Side-chain replacements in a minibinder against a STAS/SEC14 domain protein

The site posed a mixed chemical problem. On this STAS/SEC14 domain-containing protein from Georgfuchsia toluolica, a largely nonpolar helical surface lay beside charged side chains and exposed strand backbone. A binder had to cover the greasy part while supplying partners for the polar groups around it.

The target sequence was: MRAQPYHSGLSHSPEEKFQRTYYSEIVGYPTEKVTMSLSLRLEVRKTYLYAMVDGVFTLPEADRLFVRILDSCLEQGQSKVLVDYRSIRGSPPTTDVFLYGKFIALAYSSFAVKGLPPVKFAYVGNPPFASPHGVAEAAAVSRALDLFVTTDFDEALEWLGIAAPKAAK

The starting minibinder, 71 residues long, was: SIQDLLRRASDALIKLMTGEYVSERERETYRSFYEDLKRRKRAIEENPGLSKSRRLYKVLKAMIETFEENL

Predicted complex (target, then binder):
Amino acid sequence: MRAQPYHSGLSHSPEEKFQRTYYSEIVGYPTEKVTMSLSLRLEVRKTYLYAMVDGVFTLPEADRLFVRILDSCLEQGQSKVLVDYRSIRGSPPTTDVFLYGKFIALAYSSFAVKGLPPVKFAYVGNPPFASPHGVAEAAAVSRALDLFVTTDFDEALEWLGIAAPKAAK
Amino acid sequence: SIQDLLRRASDALIKLMTGEYVSERERETYRSFYEDLKRRKRAIEENPGLSKSRRLYKVLKAMIETFEENL
């Protein structure tokens, strides 16, 4: 007898691919592999927050990772963020990339209402995500998020107003 | 204003790309956003000192290209 497709309504937490506690109250319960296609590593550096994203792009997970970045900024008073997504994989449709750009601008506005000070964001990635389309950048900037997207790490630092180290660094 | 144009153009592009129904009147309005974006991009190209923001130029270019694929 394999696991039931549905728990009989009292399981609170966890978690199989059909885990039910989240789904009945807040969200479908996570399975670690399904909900963790993207990972985020935050490093507090001297003059900015470094946020490295790795894995396969999905819109819901990318959205959630950005909220985690905002939480860090609010908690720690950070005003300059470099999001490094050069390792991200996937081929999302252009609409998902536009929707991501819209989401991050709206999420920032929501946190600004809670007292988050102005934050500058620089995203560093590889084609096609940081490609000449600039689609996420366009969607976010159209809603006043202070965002810059580039393929060049030093250009991102320059945008943030941080003295760029020599290329050898 | 440029910010208002960008916001409206972005919303228009999302609607076009998601395949939602777009009336002929809406399509004409969206075409006007596209033409305005092109005019502003051309103004930057003809007067490089008018705007020194590389970001604005990239944004205009990206939106124009997306309209060309979906309008």

All structures and binding effects here were model predictions, and experiments might show something different.

The binder used its first and third helices. From the first, Leu13, Ile14 and Met17 gathered around target Phe98, Ser10 and Asp11 engaged target Arg143, and Gln3 hydrogen bonded to the backbone of target Val141 and Ser142. The third lay along the target helix bearing Gly134 and Ala138, with binder Arg55 and Lys58 reaching nearby acids and strand backbone. Each mutant was made from the best design so far, called the baseline, and compared with it.

When the replacement of arginine 25 to glycine was put into the binder, predicted affinity for the target held about level. This position in the second helix had no steady target contact with either residue, which probably explained the indifference. Binder Thr66 lost its contact with target Phe98 at no evident cost. The baseline was unchanged.

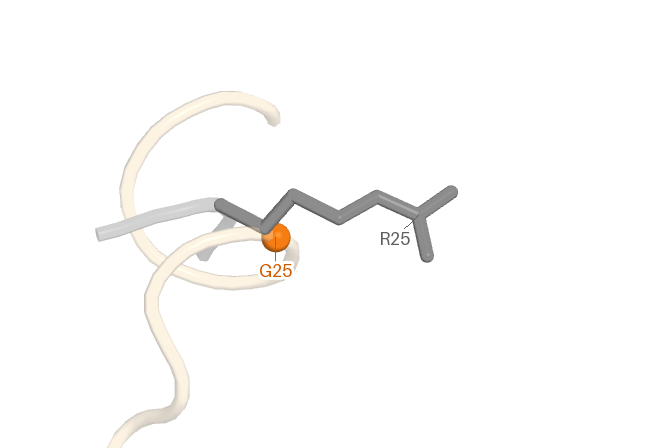
Arginine 25 to glycine is shown with the old side chain gray and the new one orange; target residues, blue in the close-ups, are too distant to be drawn here. Here and below, any dashes link polar atoms that lie close in one sampled model; the text goes by what most predictions agree on, which may be fewer bonds.

The valine 59 to isoleucine mutant was predicted to bind the target worse. In the third helix, Val59 had rested against target Glu137, Ala138 and Val141. Isoleucine kept Glu137 and Ala138 but lost Val141, as did binder Arg55. The extra carbon seemed to disturb a close fit, and valine stayed.

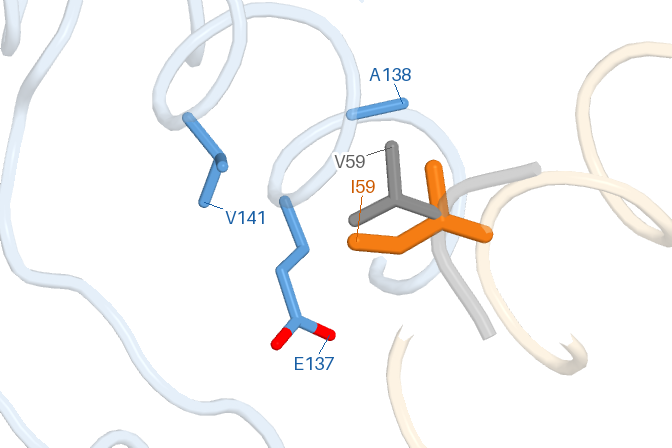
Valine 59 to isoleucine is shown with target Glu137, Ala138 and Val141.

Against the target, the form combining phenylalanine 33 to tyrosine with alanine 62 to valine performed better than the baseline in the prediction. Position 33, in the second helix, made no steady target contact before or after. In the third helix, Ala62 had touched only target Gly134, whereas valine also reached His133, Val135 and Ala138. Binder Arg55 lost its packing against Glu137 and Val141, and Val59 lost Glu137. Fuller coverage of the shallow surface around Gly134 was a plausible cause, but neither replacement was tested alone. Both entered the baseline.

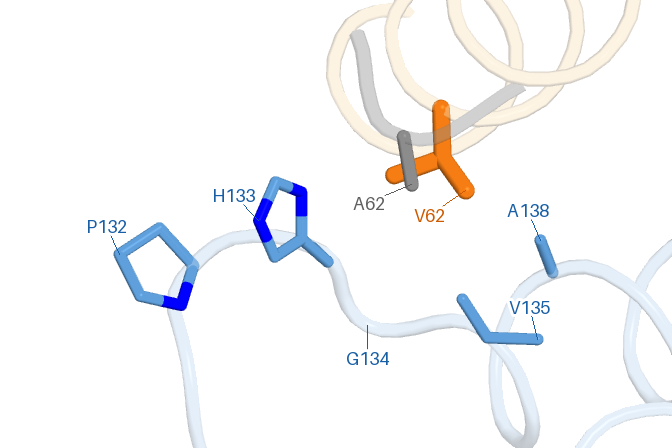
Alanine 62 to valine is shown with target Pro132, His133, Gly134, Val135 and Ala138.

For serine 10 to leucine, computed binding to the target was far lower. Ser10, in the first helix, had touched target Phe98 and hydrogen bonded to Arg143. Leucine packed against Phe98, Ala139 and Ser142 but could not form that bond. Binder Arg7 newly met Arg143, and binder Asp11 gained a salt bridge to target Lys102. These additions apparently did not make up for putting a bulky hydrocarbon where a small hydroxyl had fitted. Serine was retained.

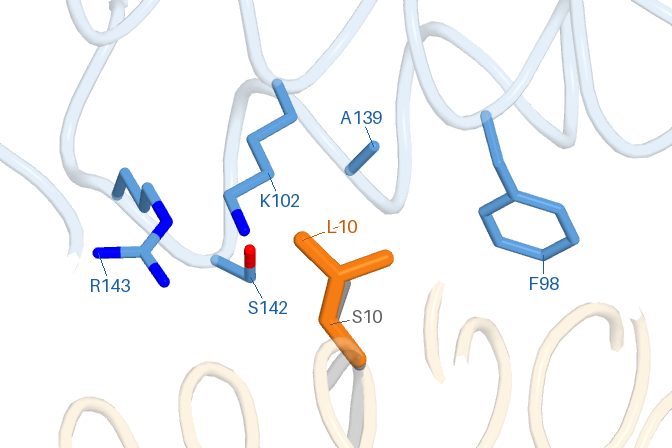
Serine 10 to leucine is shown with target Phe98, Lys102, Ala139, Ser142 and Arg143, the old binder laid onto the new pose.

With leucine 6 to histidine in the binder, predicted affinity fell sharply. Both side chains lay against target Ser142 from the first helix, and binder Asp11 again gained a salt bridge to target Lys102, so the contacts did not explain the loss. A flat, polar ring may have suited the space less well than leucine, which was kept.

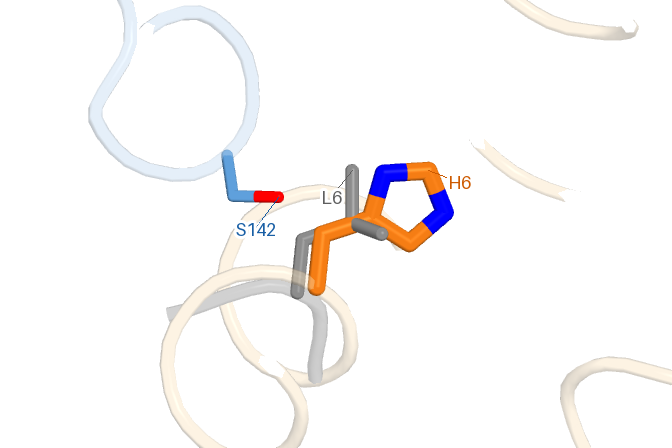
Leucine 6 to histidine is shown with target Ser142.

The lysine 58 to proline mutant bound far worse in the model. Lys58 had formed a salt bridge with target Glu137 and a hydrogen bond to the backbone of Val149, while proline only grazed Glu137. Binder Val59 regained Glu137 but lost Val141, Val62 lost Ala138, and Ile14 lost Lys102. Proline removed the charge and, lacking an amide hydrogen, probably also distorted the third helix, which would account for the scattered changes. It was not carried forward.

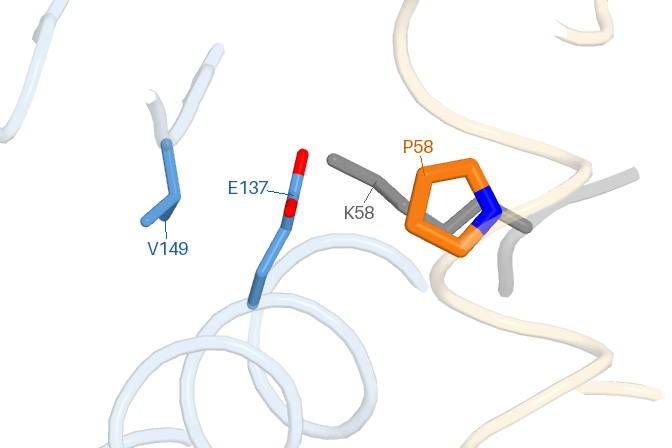
Lysine 58 to proline is shown with target Glu137 and Val149.

Against the target, the methionine 63 to leucine form was predicted to outperform the baseline. Met63, in the third helix, had only brushed target Ala138 and Ser142. Leucine settled against Phe98, joining the first-helix residues around that ring. Its compact, branched shape probably filled this nonpolar space better than the flexible methionine chain. Leu63 became part of the baseline.

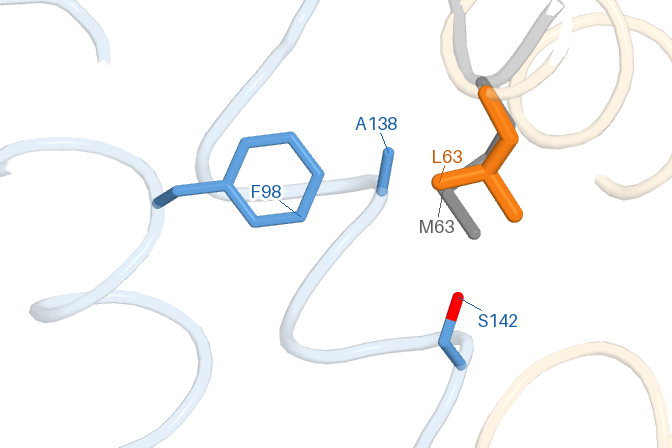
Methionine 63 to leucine is shown with target Phe98, Ala138 and Ser142.

For threonine 66 to alanine, predicted binding was lower. Thr66, farther along the third helix, had made only glancing contact with target Phe98, and alanine made no steady contact. Threonine may have helped shelter the edge of the nonpolar cluster, although so faint a contact was a thin explanation. Threonine remained.

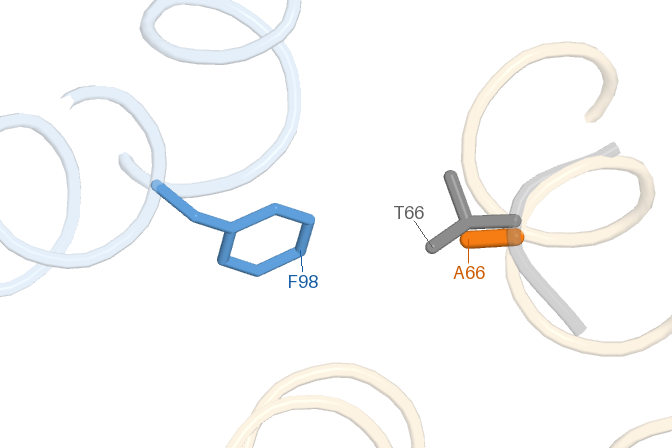
Threonine 66 to alanine is shown with target Phe98.

When methionine 17 to arginine and leucine 63 to phenylalanine went in together, computed affinity dropped steeply and the binder adopted a different pose. Met17 had covered target Thr94, Thr95 and Phe98, and Leu63 had also leaned on Phe98. Arg17 instead formed a salt bridge with target Asp63, hydrogen bonded to the Leu99 backbone and lay against Phe103 and Leu106. Binder Phe63 met target Leu106, Ser109, Ser110 and Val113. A charge and a larger ring together seemed incompatible with the original cluster, though their effects could not be separated. Neither was kept.

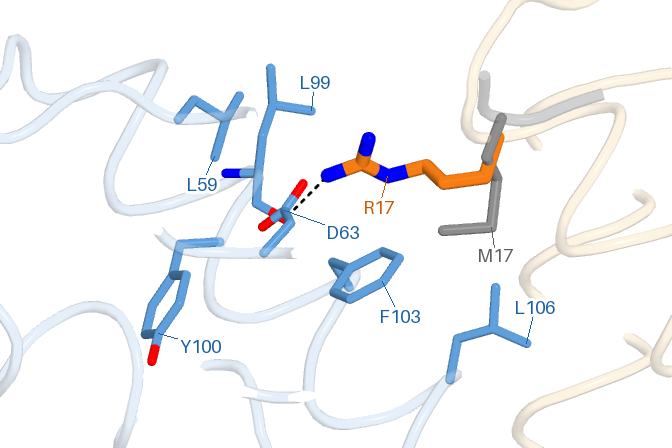
Methionine 17 to arginine is shown with target Leu59, Asp63, Leu99, Tyr100, Phe103 and Leu106, the old binder laid onto the new pose.

The glutamate 65 to aspartate mutant was expected to bind about as well as the baseline. Glu65, in the third helix, had hydrogen bonded to target His133, and the shorter aspartate had no steady partner. Binder Ser10 gained contact with target Phe98. The lost bond was probably worth little, as is common where water competes at an interface rim. The baseline kept glutamate.

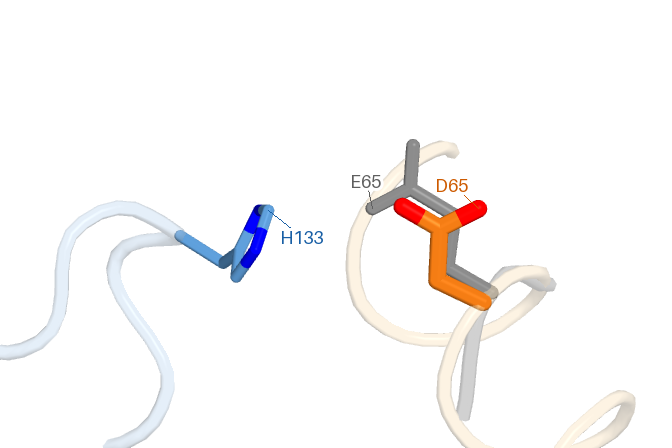
Glutamate 65 to aspartate is shown with target His133.

Against the target, the form carrying leucine 13 to valine and arginine 55 to tyrosine performed far worse than the baseline in the prediction. Val13 still touched target Phe98, as leucine had. Arg55 had made a salt bridge with target Asp146 and a hydrogen bond to the Leu147 backbone, and tyrosine exchanged these for packing against Phe148. Losing those polar links was the more visible change, but the shorter side chain at 13 could also have contributed. Both replacements were dropped.

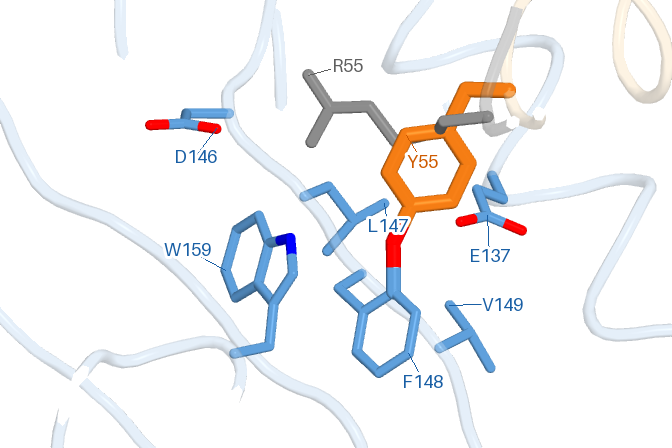
Arginine 55 to tyrosine is shown with target Glu137, Asp146, Leu147, Phe148, Val149 and Trp159.

For isoleucine 14 to valine, modelled binding was higher. From the first helix, Ile14 had contacted target Phe98, Leu99 and Lys102. Valine kept the nonpolar partners and gave up Lys102, while binder Lys58 gained packing against target Glu137. Trimming a carbon near the lysine may have let the binder seat more comfortably. Val14 joined the baseline.

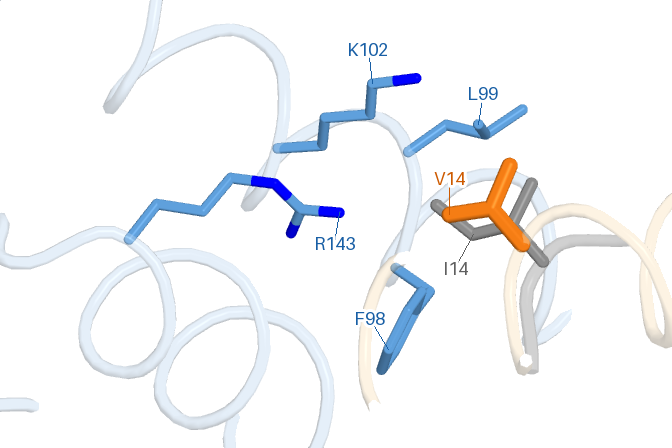
Isoleucine 14 to valine is shown with target Phe98, Leu99, Lys102 and Arg143.

Putting leucine 63 to glycine into the binder lowered predicted affinity. In this baseline Leu63 spanned target Phe98 and Ala138, and glycine held neither. It presumably left a gap between the two target helices and may have loosened the binder's own helix. Leucine was retained.

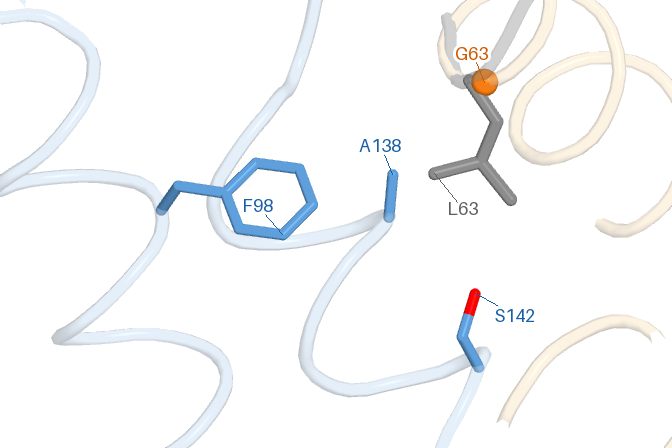
Leucine 63 to glycine is shown with target Phe98, Ala138 and Ser142.

The arginine 55 to glutamate mutant was predicted to bind far worse, and it could not be placed on the target with confidence. Arg55 had hydrogen bonded to the target Leu147 backbone and rested against Trp159. Glutamate could not donate that bond and would have brought negative charge near target Glu137 and Asp146. Together with the tyrosine mutant, this suggested a need for a long, positive hydrogen-bond donor. Arginine stayed.

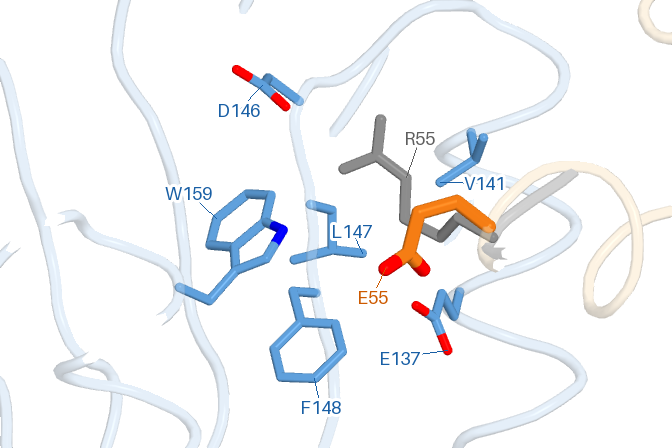
Arginine 55 to glutamate is shown with target Glu137, Val141, Asp146, Leu147, Phe148 and Trp159, the mutant laid onto the earlier design's pose.

Against the target, the form with aspartate 11 to tryptophan and valine 62 to histidine fell far below the baseline in the model. No reliable pose emerged. Asp11 had paired with target Arg143, and Val62 had fitted against Gly134, Val135 and Ala138. Loss of the salt bridge, crowding by either ring, or both could have been responsible. The baseline was unchanged.

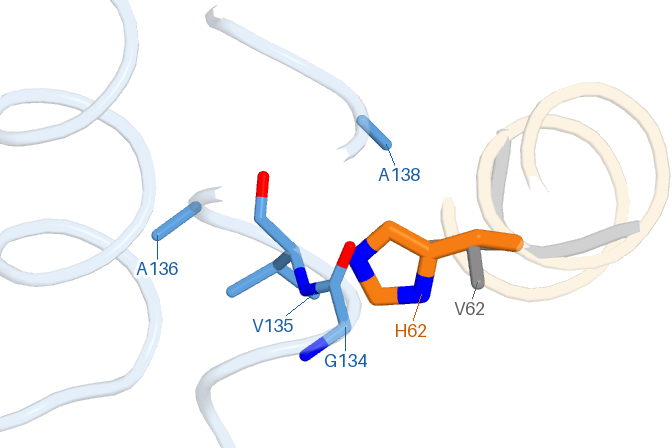
Valine 62 to histidine is shown with target Gly134, Val135, Ala136 and Ala138, the mutant laid onto the earlier design's pose.

For valine 14 to isoleucine with valine 62 to methionine, predicted binding was far lower. Ile14 again reached target Lys102 alongside Phe98 and Leu99, and Met62 touched Gly134, Val135 and Ala138 just as valine had. Binder Lys58 traded its packing on target Glu137 for a hydrogen bond to the Val149 backbone. Isoleucine had already compared unfavorably at 14, and the longer methionine may have added strain, but the contacts did not explain the size of the loss. Both valines were kept.

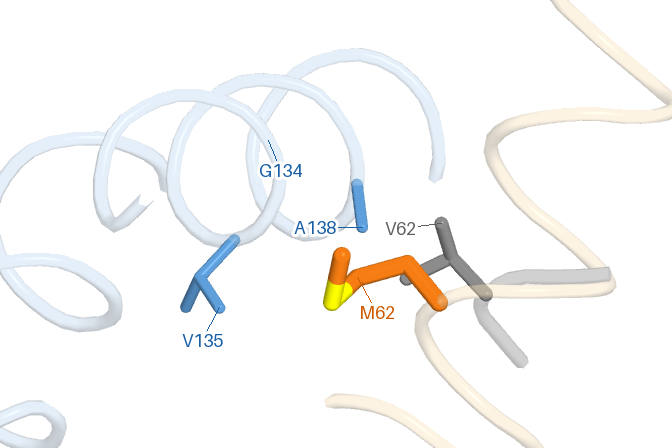
Valine 62 to methionine is shown with target Gly134, Val135 and Ala138.

The best design overall carried isoleucine 14 to valine, phenylalanine 33 to tyrosine, alanine 62 to valine and methionine 63 to leucine. It was predicted to bind far better than the start, with a confidently modelled interface.

Its sequence was: SIQDLLRRASDALVKLMTGEYVSERERETYRSYYEDLKRRKRAIEENPGLSKSRRLYKVLKVLIETFEENL

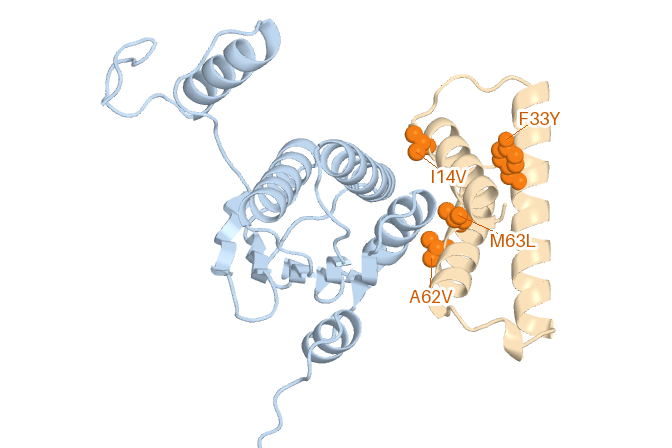
The final complex is shown with the target pale blue, the binder pale orange and the side chains that differ from the start as orange spheres.

The predictions favored a closely fitted nonpolar center. Binder Leu13, Val14, Met17 and Leu63 surrounded target Phe98, with Thr66 preferred to alanine nearby. Val59 and Val62 covered the surface around target Ala138, and Leu6 lay against Ser142. Shape appeared to matter more than bulk: valine beat isoleucine at 14 and 59, and leucine beat methionine and glycine at 63. Valine was also the best-supported choice at 62, although that position only ever changed alongside another.

Around this center, the predictions favored a small hydroxyl at binder position 10 facing target Arg143, arginine at 55 reaching the Leu147 backbone, and lysine at 58 pairing with Glu137. The best design also retained the Asp11 salt bridge to Arg143 and the backbone hydrogen bonds of Gln3, neither tested alone. Positions 25 and 65 tolerated the replacements tried. The predictions argued against an acid at 55, proline at 58, leucine at 10 and histidine at 6 and, less directly, against adding charge or large side chains to the nonpolar center.